The target was an EthD domain-containing protein from Hortaea werneckii.

Target sequence: MDEDTQSTMLVQTPLHLQEVIQTWQTTCTAMPEATQVLLKRCPGTSVPEFRAYYQDHHAKLVLPWCKANGVTYYAQIHGPLKWTTCNPDPNIKLDDWDAAAEMVFPPGFQLEEMAEREYYEKVVLPDEKKFLLDEARRHMVVVAAGSVEGSRVEVIKDGESVLGE

Starting binder sequence: MARVRRDGDWWVFNLSDDGISFVVRVPNRGVENPEEVEELLEELRREVRETSDDDEEFFLKMMRLILAVIPSDRIIIEIIQ

The two are predicted to dock like this:
């Protein structure tokens, strides 16, 4: 017996796994409708400076990407943050976080297949480094929508920009 | 590598792959068979790694997969790099 026999075995997926992959492909074709991503401000940035930059500058910069990807709802939830009654006992201390981003993507959206990926990588992500803690990007916290409350600022509602209203 | 443990009223799934960890917390009531979910997540992690061109694609696909496999309105996902 040689190495080619072992390679053949690695190519043959057990029937259970093939069914799992097929189910994943058919049930995982869509991003869940909404999540909340927790955010921390850069060290040395005051809360008012963070809020002003995030709300007045960064939000506008993200809008073209949101439009290209069919985002129907985008809100910034500014601190102080608290858990809603549906998450009373998490290990995450919300006092350590300054805001949450909430977005709703269209049904069937796959984040890895986003439109305007170059704009996201070359414009949106670098701008985040100007006001968000870089360590928070290495320790991200994502929760189900409705988990976190604070001061809500809607940016997109019903598919339309409402920033500044 | 995917592994599940119990932490009080939560199941905690730890998925590790080459310098990135996903720590997924979900209430016990939301998952009846955590060991089946563990096996599913490990097998899907391997498939996602194999079909991803880079770490960014792997990360984005893993987020979509976790949220779809564990459809809980009380899920908490920590990503540690």
């Amino acid at each position: 017996m040689d190495e080619d026999t072992q390679s053949t075995m690695l190519v043959q997926t057990p029937l259970h796994l093939q069914e799992v992959i097929q189910t994943w492909q058919t049930t995982c074709t869509a991003m869940p409708e909404a999540t909340q991503v927790l955010l921390k401000r850069c060290p040395g940035t005051s809360v008012p400076e963070f809020r002003a930059y995030y709300q007045d500058h960064h939000a506008k910069l993200v809008l073209p990407w949101c439009k290209a990807n069919g985002v129907t709802y985008y809100a910034q939830i500014h601190g102080p943050l608290k858990w809603t009654t549906c998450n009373p006992d998490p290990n995450i201390k919300l006092d350590d976080w300054d805001a949450a981003a909430e977005m709703v993507f269209p049904p069937g959206f796959q984040l890895e297949e986003m439109a305007e990926r170059e704009y996201y990588e070359k414009v949106v992500l670098p701008d985040e480094k100007k006001f968000l803690l870089d360590e928070a990007r290495r320790h991200m916290v994502v929760v189900a929508a409705g988990s976190v409350e604070g001061s809500r600022v809607e940016v997109i509602k019903d598919g339309e920009s409402v920033l500044g209203e | 590598m995917a592994r599940v443990r119990r932490d009080g009223d939560w199941w905690v799934f730890n998925l590790s792959d080459d310098g990135i960890s996903f720590v997924v917390r979900v209430p016990n009531r939301g998952v009846e068979n955590p060991e089946e979910v563990e096996e599913l997540l490990e097998e899907l992690r391997r498939e996602v790694r194999e079909t991803s061109d880079d770490d960014e694609e792997f990360f984005l696909k893993m987020m979509r997969l976790i949220l779809a496999v564990i459809p809980s309105d009380r899920i908490i996902i920590e990503i540690i790099q």

All structures were computed, and the effects of the edits were inferred from these predictions rather than measured.

Trial 1 made the binder edits E57L, L67M and I80F, and the takeaway was that predicted binding improved. In helix 2, L57 packed against the target's E112, which the glutamate had only grazed, while M67 traded the leucine's packing against target P32 and T35 for light contact with M31 and T35. In strand 4, F80 kept the contact with target H139. Removing a negative charge near E112 may have helped, but no edit was tested alone. All three were carried forward into the incumbent, the best design so far.

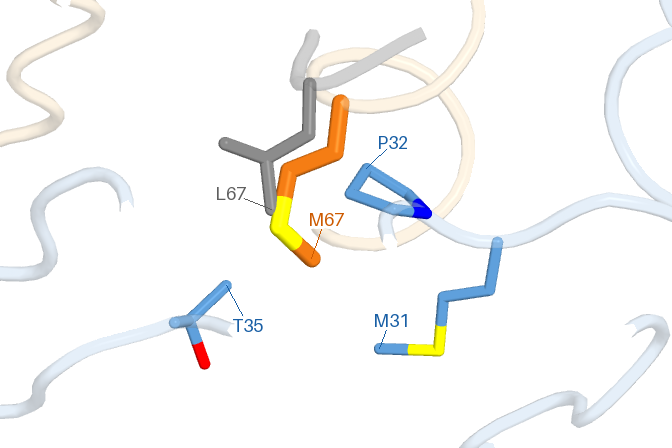
L67M is shown with the old side chain in gray, the new one in orange, and target residues M31, P32 and T35 in blue. The close-ups each come from a single predicted structure, whose polar contacts are dashed; a bond that most other predictions lack is treated as absent in the text.

Trial 2 combined E43R in helix 1 with R64M and L65D in helix 2, which according to the model likely diminished binding greatly. Binder R64 had formed a salt bridge with target E112; the uncharged methionine lay against target F105, F109 and L111 instead. D65 lost the leucine's contact with target W24, R43 only brushed target L17 and I21, and the binder shifted. Both the broken ion pair and a carboxylate in place of a nonpolar contact were plausible costs.

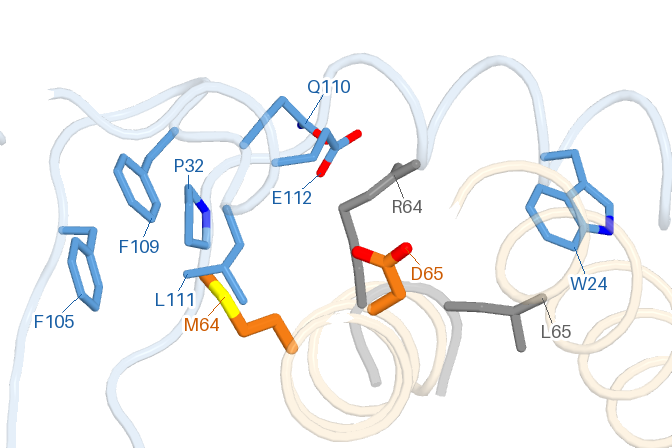
R64M and L65D are shown with target residues including W24, F105, F109, L111 and E112.

In trial 3, once E56Y and D73P were in the sequence, expected affinity was about the same. Y56 in helix 2 packed against target E121, whereas the glutamate had only skimmed target R117. Loop position 73 stayed at the fringe of target A144 and S147. The binder moved, gaining a salt bridge from its D54 to target R117 but losing the backbone hydrogen bond from its I75 to target A144. Gains and losses may have cancelled, and neither edit was kept.

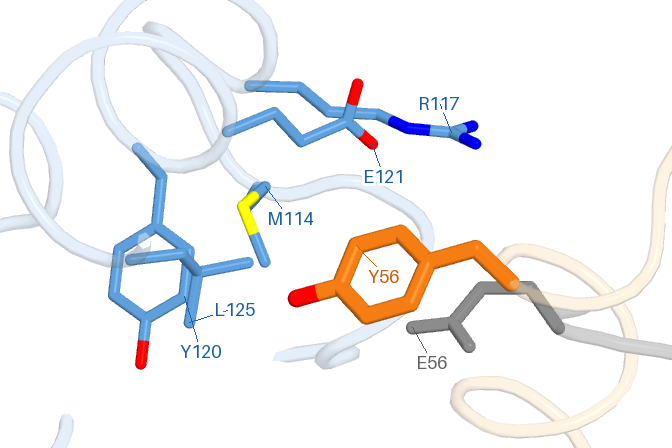
E56Y is shown with target residues including R117, Y120 and E121.

Trial 4 placed L60I and A68G in helix 2, and predicted binding deteriorated. Binder L60 had rested against both target L111 and E112, but isoleucine, which branches closer to the backbone, kept only L111. G68 lightly touched target W24 and C28, where the alanine had made no lasting contact. Either the altered shape at 60 or glycine's tendency to loosen helices could have been responsible. The incumbent stood.

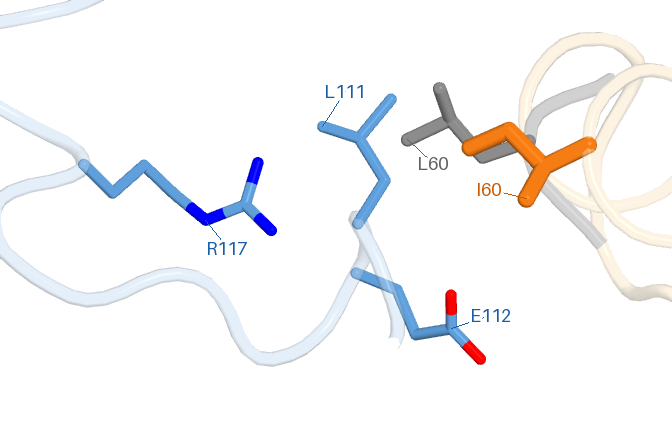
L60I is shown with target L111, E112 and R117.

Trial 5 introduced L60V, M67G and A68K, all in helix 2, and the model indicated that binding was likely much weaker. The binder settled in a different position, with V60 away from target L111 and E112 and just reaching T23. G67 and K68 made only glancing contacts around target T27. Shortening two nonpolar side chains perhaps removed surface that had held the helix in place. The edits were discarded.

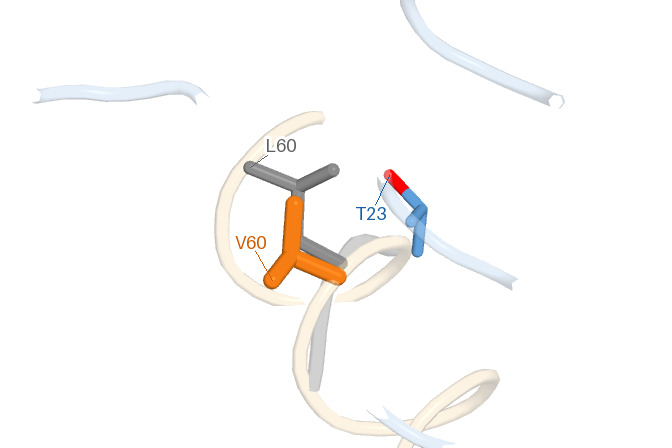
L60V is shown with target T23, with the old binder superimposed on the new pose.

With R25E and L40Q in place for trial 6, computed affinity was far lower. R25, in binder strand 3, had formed a salt bridge with target D89, and the glutamate put a like charge beside that aspartate. In helix 1, Q40 lost the leucine's hydrophobic contact with target V20. The pose changed as well. Charge repulsion and lost packing were both credible causes, and the incumbent remained.

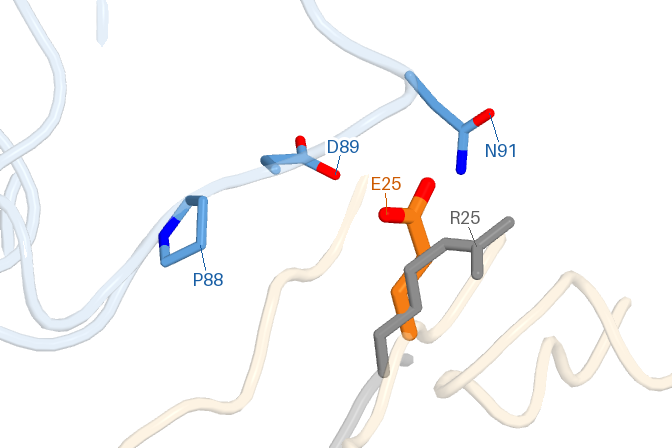
R25E is shown with target P88, D89 and N91.

For R25K, L40F and K61Q in trial 7, the takeaway was a large deterioration in predicted binding. Binder K25 preserved the salt bridge to target D89, and F40 still met target V20. In helix 2, Q61 only grazed target Q110 and E112, whereas the lysine had packed against E112. The binder shifted, and its L60 also lost E112. The modest local changes did not readily explain so large a drop. Nothing was carried forward.

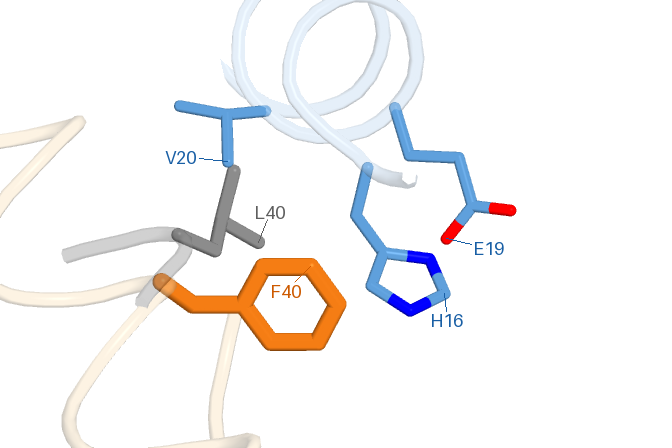
L40F is shown with target H16, E19 and V20.

Trial 8 paired W10R in strand 2 with E78Q in strand 4, which by the model's account likely diminished binding. Binder position 10 exchanged packing against target P88 for a hydrogen bond to N87. Q78 retained the glutamate's contacts with target I92 and H139 and removed a like charge near D89. Elsewhere, binder E43 lost target L17. These contacts offered no clear reason for the decline, and the pair was set aside.

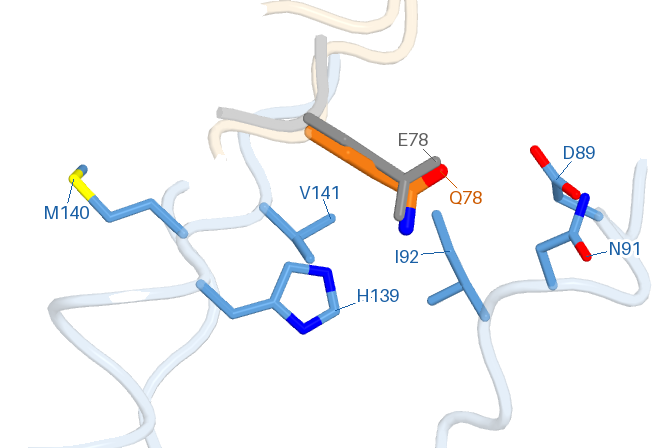
E78Q is shown with target residues including D89, I92 and H139.

Once trial 9 had put L60F and R64M into helix 2, expected affinity was lower. F60 lay against target F109 and L111 and no longer against E112. M64 met target M31, giving up the arginine's contacts with W24 and Q110 and its salt bridge to E112. Binder K61 lost E112 too, suggesting that new nonpolar contacts could not replace the cluster around this glutamate. The incumbent was retained.

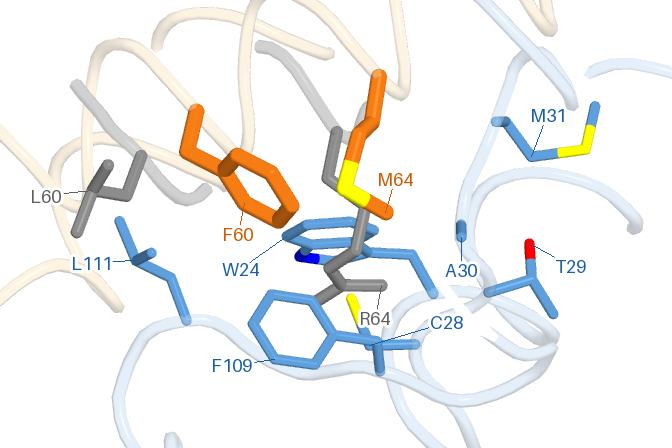
R64M and L60F are shown with target residues including W24, M31, F109 and L111.

Trial 10 combined W10R in strand 2 with I76T in strand 4, and predicted binding improved. Where the tryptophan had packed against target P88, R10 hydrogen-bonded to that residue's backbone and to N87, and formed a salt bridge with D89. T76 kept the isoleucine's packing against target D89 and V143 and added a hydrogen bond to D89. The backbone of binder I75 also gained a hydrogen bond to target N87. Since W10R had been part of a decline in trial 8, any benefit from it seemed to depend on the accompanying edit; here the two plausibly built a polar network around the target loop. Both entered the incumbent.

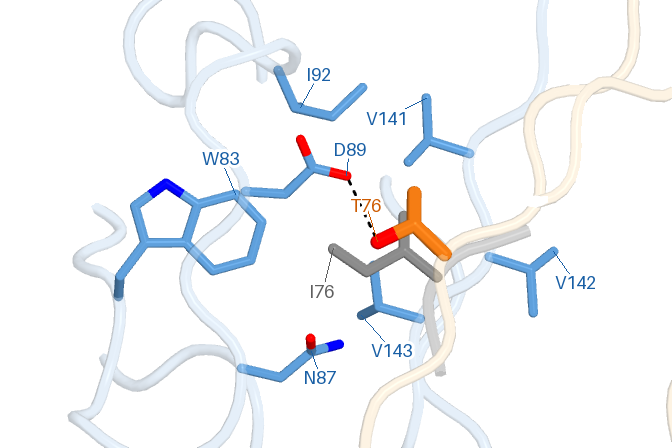
I76T is shown with target residues including N87, D89 and V143.

Trial 11 made L60I and D73P, which the model suggested likely weakened binding. As in trial 4, I60 held target L111 but lost E112, while loop position 73 remained peripheral. The binder moved, and its R10 lost the salt bridge to target D89. Because D73P had been part of a neutral pair in trial 3, L60I was the likelier cause, though it was not isolated. Neither was kept.

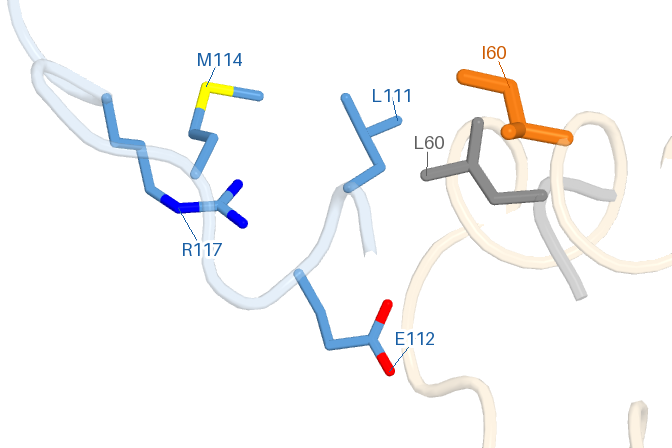
L60I is shown with target L111, E112, M114 and R117.

With E56Y and F59K in helix 2 for trial 12, modelled affinity was lower. Binder F59 had packed against target M140, a good nonpolar partner for an aromatic ring, whereas the lysine hydrogen-bonded to the backbone of target R137. Position 56 went from brushing target R117 to resting on L125. The new contacts apparently failed to compensate for the lost ring, and the incumbent stood.

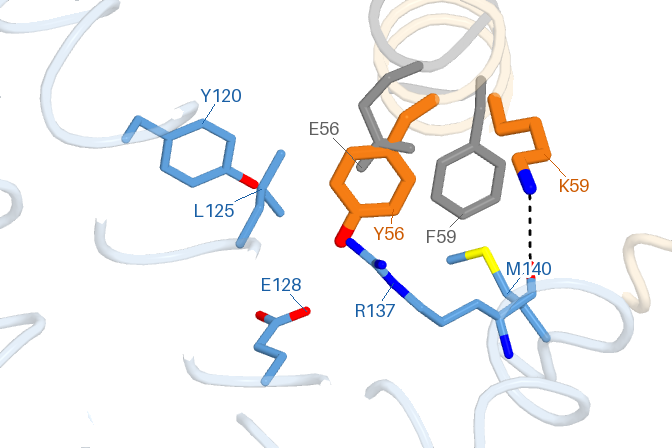
E56Y and F59K are shown with target residues including L125, R137 and M140, with the old binder superimposed on the new pose.

Trial 13 brought together R5E, L60I and A68K, and predicted binding deteriorated sharply. Position 5, in binder strand 1, had no stable target contact before or after. I60 again lost target E112, and K68 packed against target T27, where the alanine had only skimmed W24. In the altered pose, binder K61 gained a salt bridge to target E112, but binder R64 and R10 lost theirs. Both trials containing A68K fared far worse, hinting that a long, charged side chain was unsuitable there. The edits were dropped.

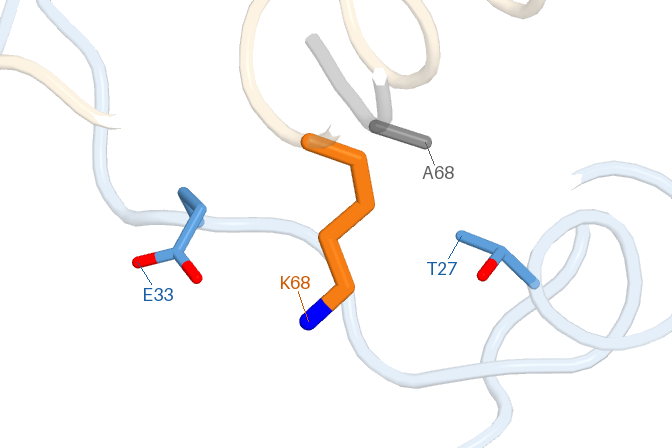
A68K is shown with target T27 and E33.

Trial 14 tested T51A and F59K, which in the model likely diminished binding. Position 51, in helix 1, made no lasting target contact with either side chain. K59 again exchanged target M140 for a hydrogen bond to the R137 backbone, and the binder shifted. A second decline with a different partner edit strengthened the inference that F59 mattered. The incumbent was unchanged.

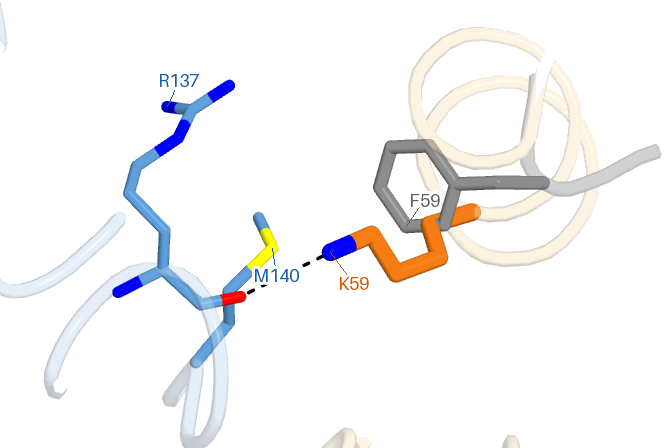
F59K is shown with target R137 and M140.

In trial 15, once S72T, I75V and F80L were present, expected affinity was lower. In strand 4, V75 kept its backbone hydrogen bonds to target N87 and A144 but, one carbon smaller, no longer packed against A144. Loop residue T72 grazed target A144 as the serine had, and L80 still met target H139. Binder M63 lost target V142, and binder R10 its salt bridge. Looser packing along the target strand may have contributed, and none of the edits was adopted.

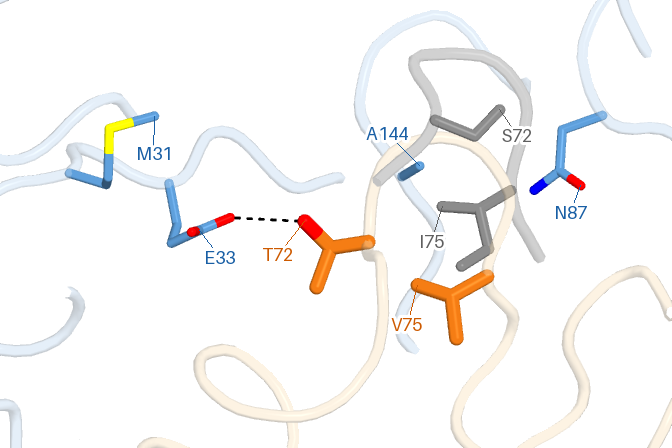
I75V and S72T are shown with target M31, E33, N87 and A144.

For L57D and E78D in trial 16, the takeaway was much poorer predicted binding. In helix 2, D57 gave up the leucine's packing against target E112 and returned a negative charge to its vicinity. In strand 4, D78 preserved the contacts with target I92 and H139. Elsewhere, binder R10 lost its salt bridge. Together with trial 1, this suggested that an acid at 57 was unfavorable, although a cost from D78 could not be excluded. The incumbent remained.

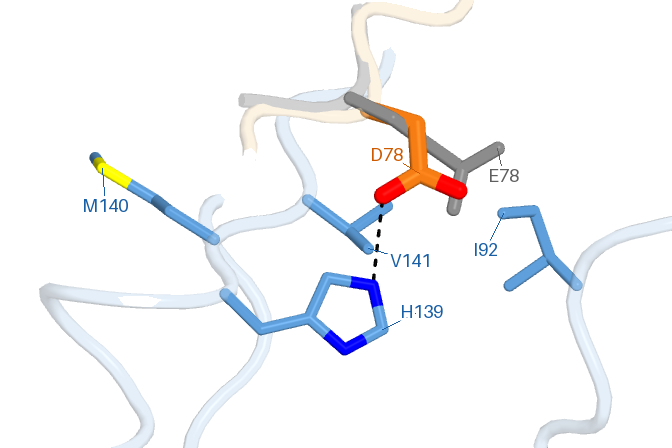
E78D is shown with target I92, H139, M140 and V141.

Trial 17 made K61T in helix 2 and Q81K at the binder's C terminus, and the model indicated that binding likely weakened. K81 kept the backbone hydrogen bond to target R138 and added packing against it. T61, however, lost the lysine's contact with target E112, and binder L60 lost its packing and R64 its salt bridge there as well. Disruption around E112 probably outweighed the gain at the terminus, and the edits were not kept.

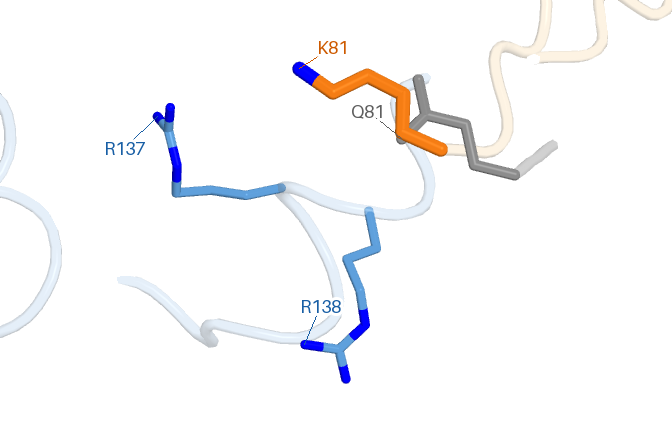
Q81K is shown with target R137 and R138.

The best design overall came from trial 10. It carried W10R, E57L, L67M, I76T and I80F, was predicted to bind better than the start, and had a confidently modelled interface.

Final binder sequence: MARVRRDGDRWVFNLSDDGISFVVRVPNRGVENPEEVEELLEELRREVRETSDDDELFFLKMMRLIMAVIPSDRITIEIFQ

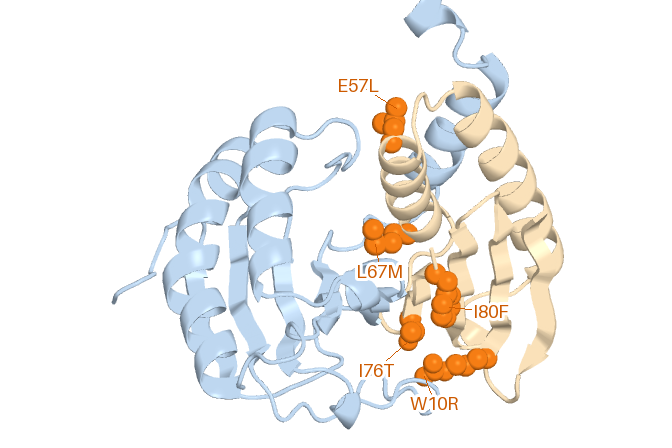
The whole final complex is shown with the target in pale blue, the binder in pale orange, and side chains that differ from the start as orange spheres.

The predictions favored a binder whose residues 75, 77, 79 and 81 paired through backbone hydrogen bonds with target A144, V142, M140 and R138. Substantial nonpolar side chains accompanied this pairing, with binder F59 and I79 on target M140, M63 on V142, I75 on A144 and F80 on H139. The neighboring target loop, N87 to D89, was best matched by positive charges and hydrogen-bond donors: arginines at binder positions 10 and 25 and threonine at 76.

Around target L111 and E112, the predictions favored leucines at binder positions 57 and 60, lysine at 61 and a salt-bridging arginine at 64. Binder leucines 40, 44 and 65 covered the target's helical residues V20, L17 and I21. The predictions disfavored designs with acids at binder positions 25, 57 or 65, lysine at 59 or 68, or replacements for L40, L60, K61 or R64, although each of these preferences was inferred from edits made in combination.